Side-chain substitutions in a nanobody against a LytTR-type domain

The target is an HTH LytTR-type domain-containing protein from Flavobacteriaceae, and the sequence used here may be just one domain of it. The site spans two helical stretches, a strand and a loop, with a cluster of acidic residues on one side.

Target sequence: MNTLRCLLADDEPIARQILENYIKDIPNLQLIASCKNALEVMEVLQKESEEKFIFVKSDKKIIKLNFDDITHIEAYGNYIKIYIDTVILTPQTLSDFLEKLPDDFIRIHKSFVVNFKHLKLIDGNQFVLNTNVKLPIGKSYRKAITEKIG

Starting nanobody (VHH): QVQLQESGGGLVQAGGSLRLSCAASGHTGRIGLVGWFRQAPGKEREFVGAIYLSSGSTSYADSVKDRFTISRDNAKNTVYLEMNNLKPEDTAVYYCAAQRFTNLAVDDLADAKYWGQGTQVTVSS

Co-folded model of the target and the binder:
Amino acid sequence: MNTLRCLLADDEPIARQILENYIKDIPNLQLIASCKNALEVMEVLQKESEEKFIFVKSDKKIIKLNFDDITHIEAYGNYIKIYIDTVILTPQTLSDFLEKLPDDFIRIHKSFVVNFKHLKLIDGNQFVLNTNVKLPIGKSYRKAITEKIG
Amino acid sequence: QVQLQESGGGLVQAGGSLRLSCAASGHTGRIGLVGWFRQAPGKEREFVGAIYLSSGSTSYADSVKDRFTISRDNAKNTVYLEMNNLKPEDTAVYYCAAQRFTNLAVDDLADAKYWGQGTQVTVSS
């Protein structure tokens, strides 16, 4: 069953209430926001445009990478290695790429960024992924990880 | 997409106090670590201190420990540097820097992507 997600906007409260009530009675419509002005519409649209992927250039191809498929990223000279079920090599710095990633991605070492969604455990100075890959935690990153975990 | 603006600098006599503000605007909800740096004429920029916005935990350079206090007001997207018992050697341009929750290492703040334009602090004898 396909549900259409809708947003309504009207500066008059009574008009908004009437439209809200009509939408309740229509199967397959889901009201996600009721906005009184254009500013509120823009705020909702920005929130609803949440990205779940990124495009990278590798070997003259443009590759779509789903964030949830990335386990970790490694600095490699002028390139980074992006680890999914394979390895994607793309020219940029670890720091620049991290700026494009969701907050689940945490720098744990000068050479490594990890996706916390793939965390299995932390064992001493090692970050262990669900794939059992073990990555070093840099000395200066230990407090940062404690602050992330809480 | 984060802009930082320092304010509150000025001229103060030795032994005096001054409070600097670092106001953040833009996509501030993703900022997790804010630091203060200073640069005296002819010297390298040096770390002063930092605050983790979530926990409020702070760290300071040895030269300012016990004299400077960093605090935050997350509702106003502002971090403060309260400087007490100021000395002429504290004279510098003071900068704030910020990092996202993706990199909370204090040692990486010197290479942060987001910096303010600086505010002058002058401590006279």
């Amino acid at each position: 069953m396909n549900t259409l997600r809708c947003l309504l906007a009207d500066d008059e409260p009574i008009a908004r209430q009437i439209l809200e009530n009509y939408i309740k009675d229509i199967p397959n419509l889901q009201l996600i926001a009721s906005c009184k002005n254009a500013l509120e519409v823009m705020e909702v649209l920005q929130k609803e445009s949440e990205e779940k992927f990124i495009f990278v250039k590798s070997d003259k191809k443009i590759i779509k990478l789903n964030f949830d498929d990335i386990t970790h990223i490694e600095a490699y000279g002028n390139y980074i290695k992006i680890y999914i079920d394979t390895v994607i090599l793309t020219p940029q710095t670890l720091s620049d790429f991290l700026e494009k990633l969701p907050d689940d991605f945490i720098r744990i070492h000068k050479s490594f960024v990890v996706n916390f969604k793939h965390l299995k455990l932390i064992d001493g100075n090692q970050f262990v992924l669900n794939t059992n890959v073990k990555l070093p935690i840099g000395k200066s990153y230990r407090k940062a990880i404690t602050e992330k975990i809480g | 997409q984060v802009q930082l603006q320092e304010s509150g600098g000025g001229l103060v006599q030795a032994g005096g106090s001054l409070r600097l503000s670092c106001a953040a605007s833009g996509h501030t909800g993703r900022i997790g670590l804010v630091g203060w740096f200073r640069q005296a004429p002819g010297k390298e920029r040096e770390f002063v201190g930092a605050i983790y916005l979530s926990s409020g935990s702070t760290s300071y350079a040895d030269s300012v420990k016990d004299r400077f206090t960093i605090s935050r007001d997350n509702a106003k997207n502002t971090v403060y540097l309260e400087m007490n018992n100021l000395k002429p050697e504290d004279t510098a341009v003071y900068y704030c820097a910020a990092q996202r929750f993706t990199n909370l290492a204090v040692d990486d703040l010197a290479d942060a992507k987001y910096w303010g334009q600086g505010t002058q602090v002058t401590v006279s004898s």

Numbering runs sequentially along each chain, with no antibody scheme applied. However plausible they look, all structures and binding effects here are computed, not measured.

At the start, CDR3 supplies most of the interface. Binder R100, K113 and Y114, along with R30 from CDR1, face the target's acidic patch of D96, E99 and D103. Binder T102 pairs with the target strand, while L104, A105, D107 and D108 lie along the target helix running from S140 to K148. That helix also meets Y52 and S55 from CDR2. Each mutant is made from, and compared with, the baseline, meaning the best design so far.

1. S55R, in CDR2, appears to impair predicted binding severely. The serine hydrogen-bonds to target E147, whereas arginine lies against E147 and reaches the backbone of target G150. Binder S57 picks up a bond to E147, but the distant binder residues R30 and Y114 lose hydrogen bonds, which suggests that fitting the long side chain shifts the whole nanobody.

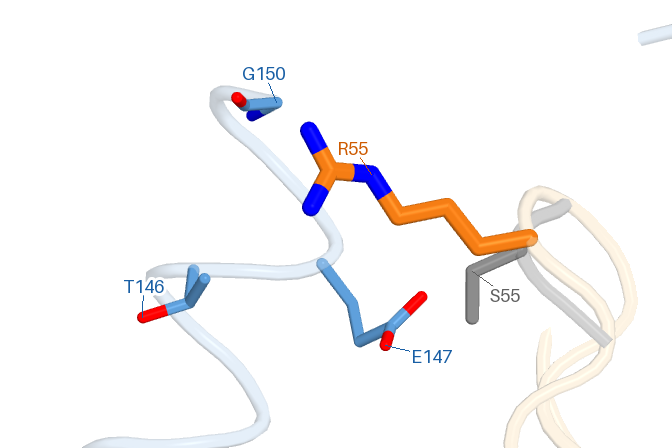
S55R with the old binder laid onto the new pose, showing the old side chain in gray, the new one in orange and target T146, E147 and G150 in blue. Each close-up shows one of several predicted models, with close polar atoms joined by dashes; the discussion ignores those that don't recur across predictions.

2. If Y52E goes ahead in CDR2, the baseline is expected to remain by far the better binder. Tyrosine rests on target K143 and E147. Glutamate forms a salt bridge with K143 but brings its charge close to E147, and binder S55 loses its bond to that residue. The repulsion probably helps outweigh the new ion pair.

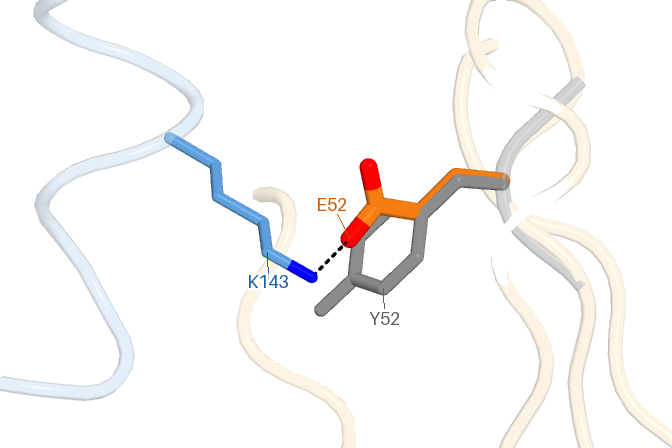
Y52E beside target K143, with the old binder laid onto the new pose.

3. Once L104D is made in CDR3, the nanobody is predicted to grip the target far more loosely than the baseline does. Leucine sits against target A144 and E147, while the mutant has no reliably modelled binding position. A likely cause is that aspartate removes a nonpolar contact and puts a negative charge beside a glutamate.

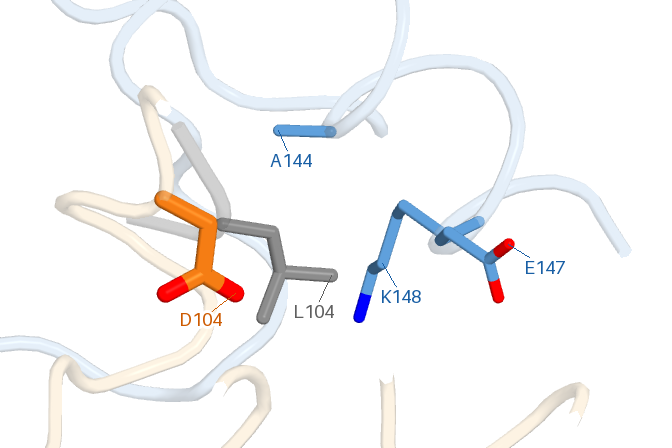
L104D with target A144, E147 and K148.

4. Once A105W is introduced in CDR3, the nanobody becomes a much weaker binder in the prediction. The alanine methyl touches target Y141. The tryptophan mutant cannot be placed with confidence, so its contacts are unknown, but there may simply be no room for an indole.

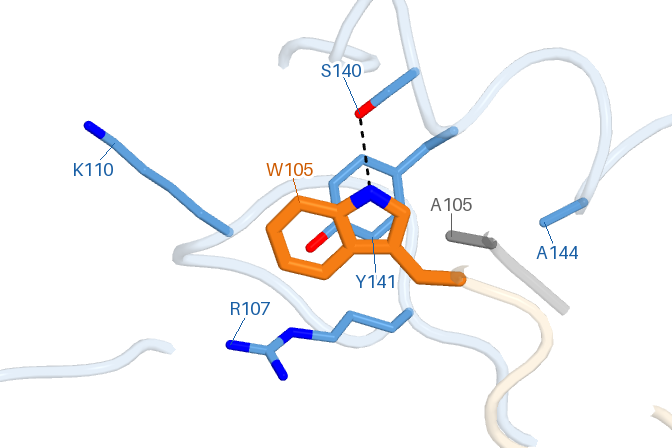
A105W with target R107, K110, S140, Y141 and A144.

5. Y52P appears to do major damage to computed binding. The ring that covers target K143 and E147 is gone, and no dependable complex emerges. Proline has little of tyrosine's reach, and its restricted backbone may also distort CDR2.

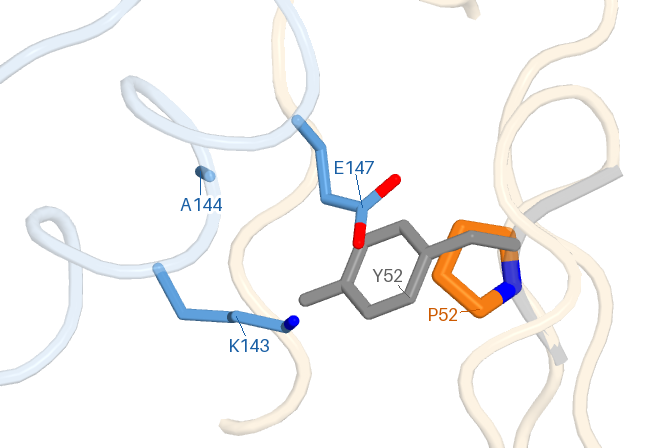
Y52P laid onto the earlier design's pose, with target K143, A144 and E147.

6. If N103L goes ahead in CDR3, the baseline is predicted to stay well ahead. Asparagine lies against target R107, and with leucine the docking becomes uncertain. The two side chains are similar in size, so the loss of the polar amide, or a change in loop shape, is a more plausible cause than bulk.

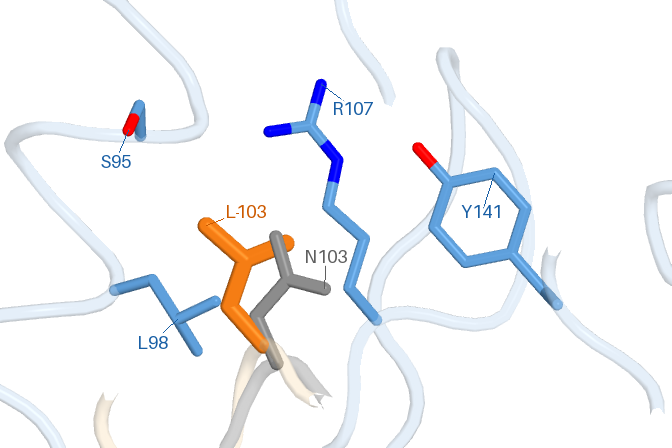
N103L laid onto the earlier design's pose, with target S95, L98, R107 and Y141.

7. Once K113R is made in CDR3, the nanobody is expected to grip the target more tightly than the baseline does. Lysine touches target S95 and E99 and forms a salt bridge with D96. Arginine keeps the bridge and the E99 contact, so the contacts alone do not explain the gain, though its broad guanidinium group may suit these carboxylates better. K113R is carried forward.

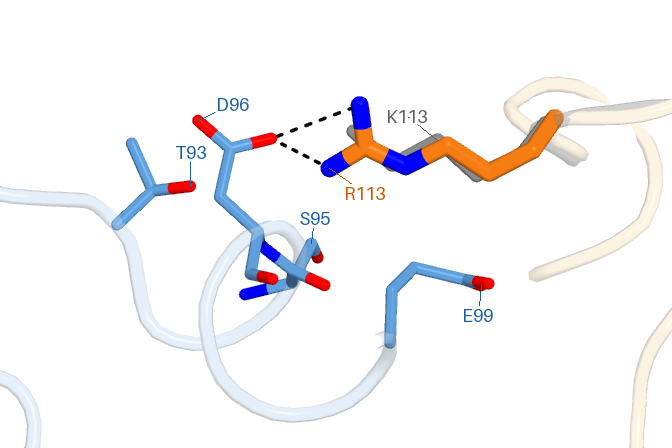
K113R with target T93, S95, D96 and E99.

8. Once F101K is introduced in CDR3, the modelled nanobody becomes a tighter binder. In the baseline, phenylalanine leans on target D103, whereas lysine only grazes target D103 and I106. With so little direct contact, the benefit may come from replacing a hydrophobic ring with a positive charge near the acidic patch. F101K joins K113R in the baseline.

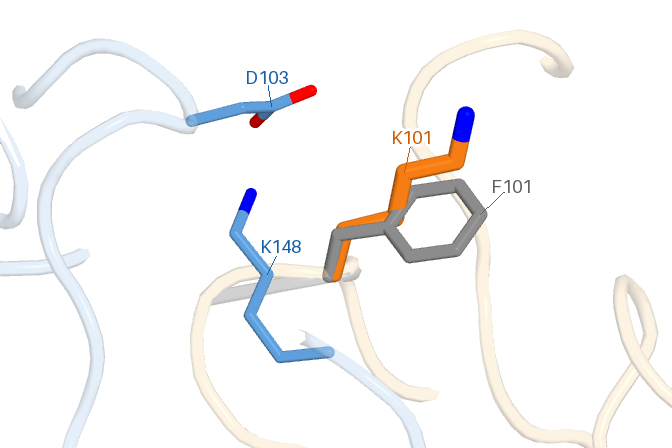
F101K with target D103 and K148.

9. L104F appears to weaken predicted binding greatly. Phenylalanine retains leucine's contacts with target A144 and E147 and also reaches I106 and K148. Elsewhere, binder N103 gains contact with target L98, but binder R113 loses a hydrogen bond that the current baseline makes to the backbone of target S95. The ring touches more of the target, yet perhaps pushes CDR3 out of its preferred seat.

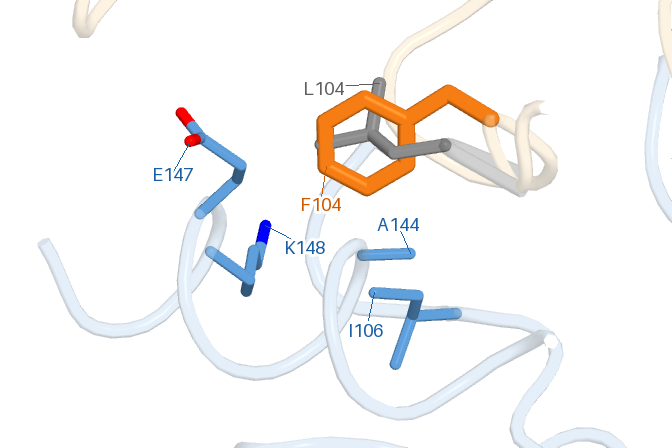
L104F with target I106, A144, E147 and K148.

10. If D108V goes ahead in CDR3, the baseline will be the better binder by a wide computed margin. Aspartate both touches target Y141 and hydrogen-bonds to it. A valine side chain cannot make that bond, which may be why the mutant finds no convincing position on the target.

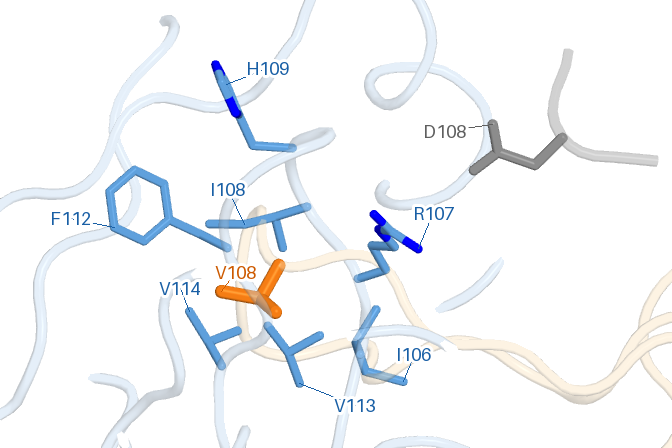
D108V laid onto the earlier design's pose, with target residues including I106, R107, I108 and H109.

11. Once N103Y is made, the predicted grip is far looser than the baseline's. Tyrosine gives up asparagine's contact with target R107 and settles on target L98. Binder D107 also leaves target S140, and binder R113 loses its bond to the target S95 backbone. Taken with N103L, this suggests that the position suits a compact polar residue better than added hydrophobic surface.

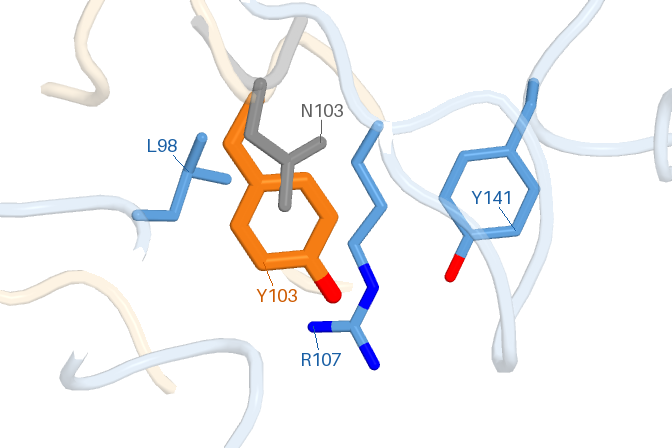
N103Y with target L98, R107 and Y141.

12. Once R100K is introduced in CDR3, the nanobody is predicted to become a tighter binder. Arginine hydrogen-bonds to the backbone of target L98, E99 and L101 and pairs with target D103. Lysine exchanges all that for packing and a salt bridge with E99. Binder R30 and K101 now rest on target D103 as binder T102 leaves it, and K101 gains a backbone hydrogen bond with target K148. The slimmer side chain may let its neighbours fit better. R100K is carried forward with K113R and F101K.

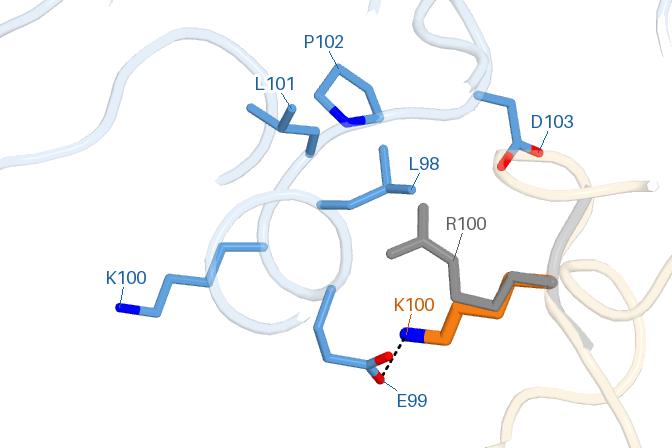
Binder substitution R100K with target residues including L98, E99, L101 and D103.

13. K101E appears to impair modelled binding badly. Glutamate forms a salt bridge with target K148, but lysine's contact with target D103 and the backbone bond with K148 both disappear. Binder T102 regains D103, while binder R113 loses its hydrogen bonding to target S95. The acidic patch nearby probably matters more here than the local ion pair.

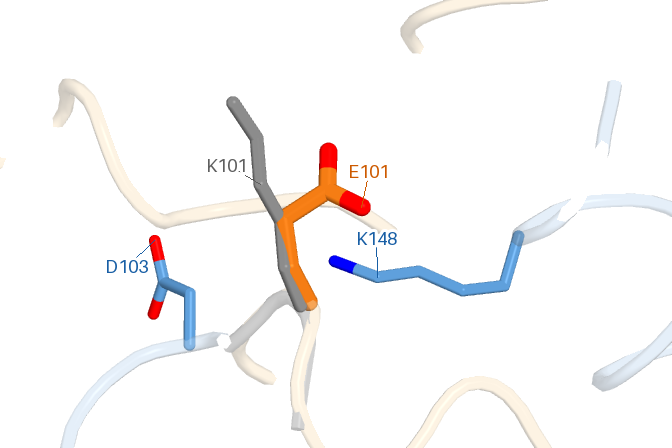
K101E with target D103 and K148.

14. If T102W goes ahead in CDR3, the baseline is expected to remain the better binder. Threonine nestles against target L98 and F105, and its backbone bonds to that of target R107. Tryptophan keeps this bond and spreads over target L94, S95, L98, R107 and V113. New polar contacts form elsewhere, but binder R30, K101 and L104 lose interactions with target D103, K148 and E147, respectively. The rearrangement seems to cost more than the larger footprint returns.

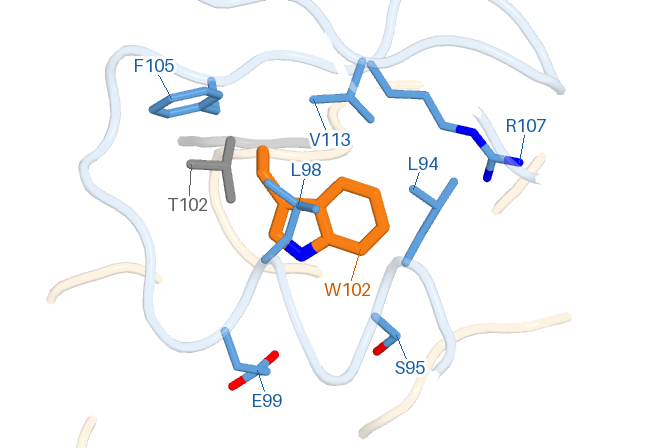
T102W with target residues including L94, S95, L98, F105, R107 and V113.

15. Once D107P is made in CDR3, the nanobody is predicted to hold the target more loosely than the baseline does. Proline touches target S140 just as aspartate does. The losses lie further off, in the hydrogen bonds from binder K101 to target K148 and from binder R113 to target S95. Proline's backbone constraint may be transmitted along the loop.

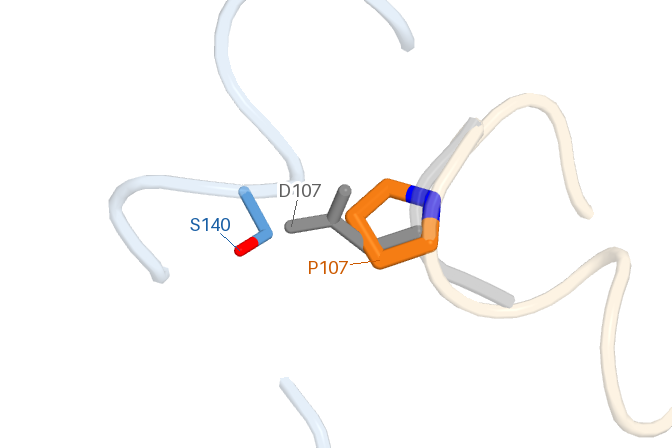
D107P with target S140.

16. Once Y52T is introduced, the nanobody becomes a far weaker binder in the model. Threonine hydrogen-bonds to target K143 but lacks tyrosine's packing across K143 and E147. Binder S54 takes over from S55 in bonding to E147, and binder K100 loses its salt bridge with target E99. As with glutamate and proline, the missing aromatic surface is the likely problem.

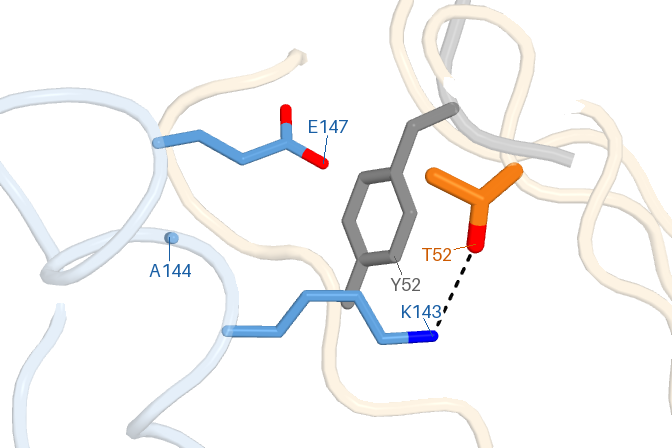
Y52T with target K143, A144 and E147.

The best design overall carries R100K, F101K and K113R, all in CDR3. It is predicted to bind far better than the starting nanobody, and its interface is modelled with confidence.

Final sequence: QVQLQESGGGLVQAGGSLRLSCAASGHTGRIGLVGWFRQAPGKEREFVGAIYLSSGSTSYADSVKDRFTISRDNAKNTVYLEMNNLKPEDTAVYYCAAQKKTNLAVDDLADARYWGQGTQVTVSS

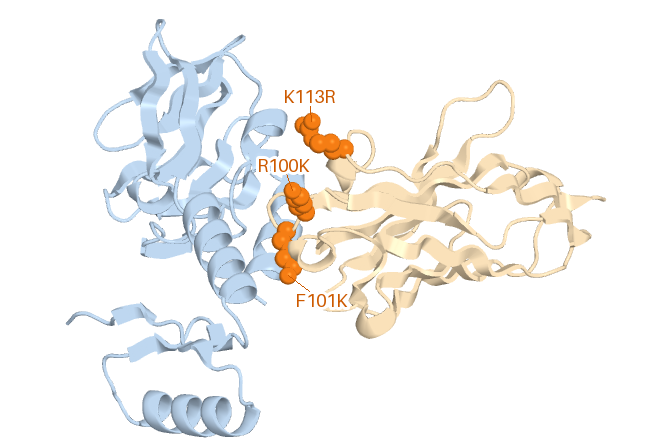
The whole final complex, with the target in pale blue, the binder in pale orange and the side chains that differ from the start as orange spheres.

Facing the target's acidic patch, the predictions favor positive side chains, with the choice of lysine or arginine depending on position. Binder position 113 does better with arginine, which in the final model bridges target D96 and E99 and hydrogen-bonds to S95. Lysine is preferred at binder positions 100 and 101, next to target E99 and D103. Binder R30 and Y114 support this side, although neither is varied here.

Along the target's strand and its S140 to K148 helix, the predictions favor a close fit. On the binder, that means tyrosine at 52, a small hydrogen-bonding residue at 55, threonine at 102, a compact amide at 103, leucine at 104, a small side chain at 105, and aspartate at 108 to engage target Y141. They argue against negative charge at binder positions 52, 101 and 104, extra bulk at 55 and 102 to 105, hydrophobic replacements at 103 and 108, and proline at 52 or 107. A new salt bridge or a wider contact surface can accompany weaker predicted binding, so judge each substitution by what happens across the whole interface.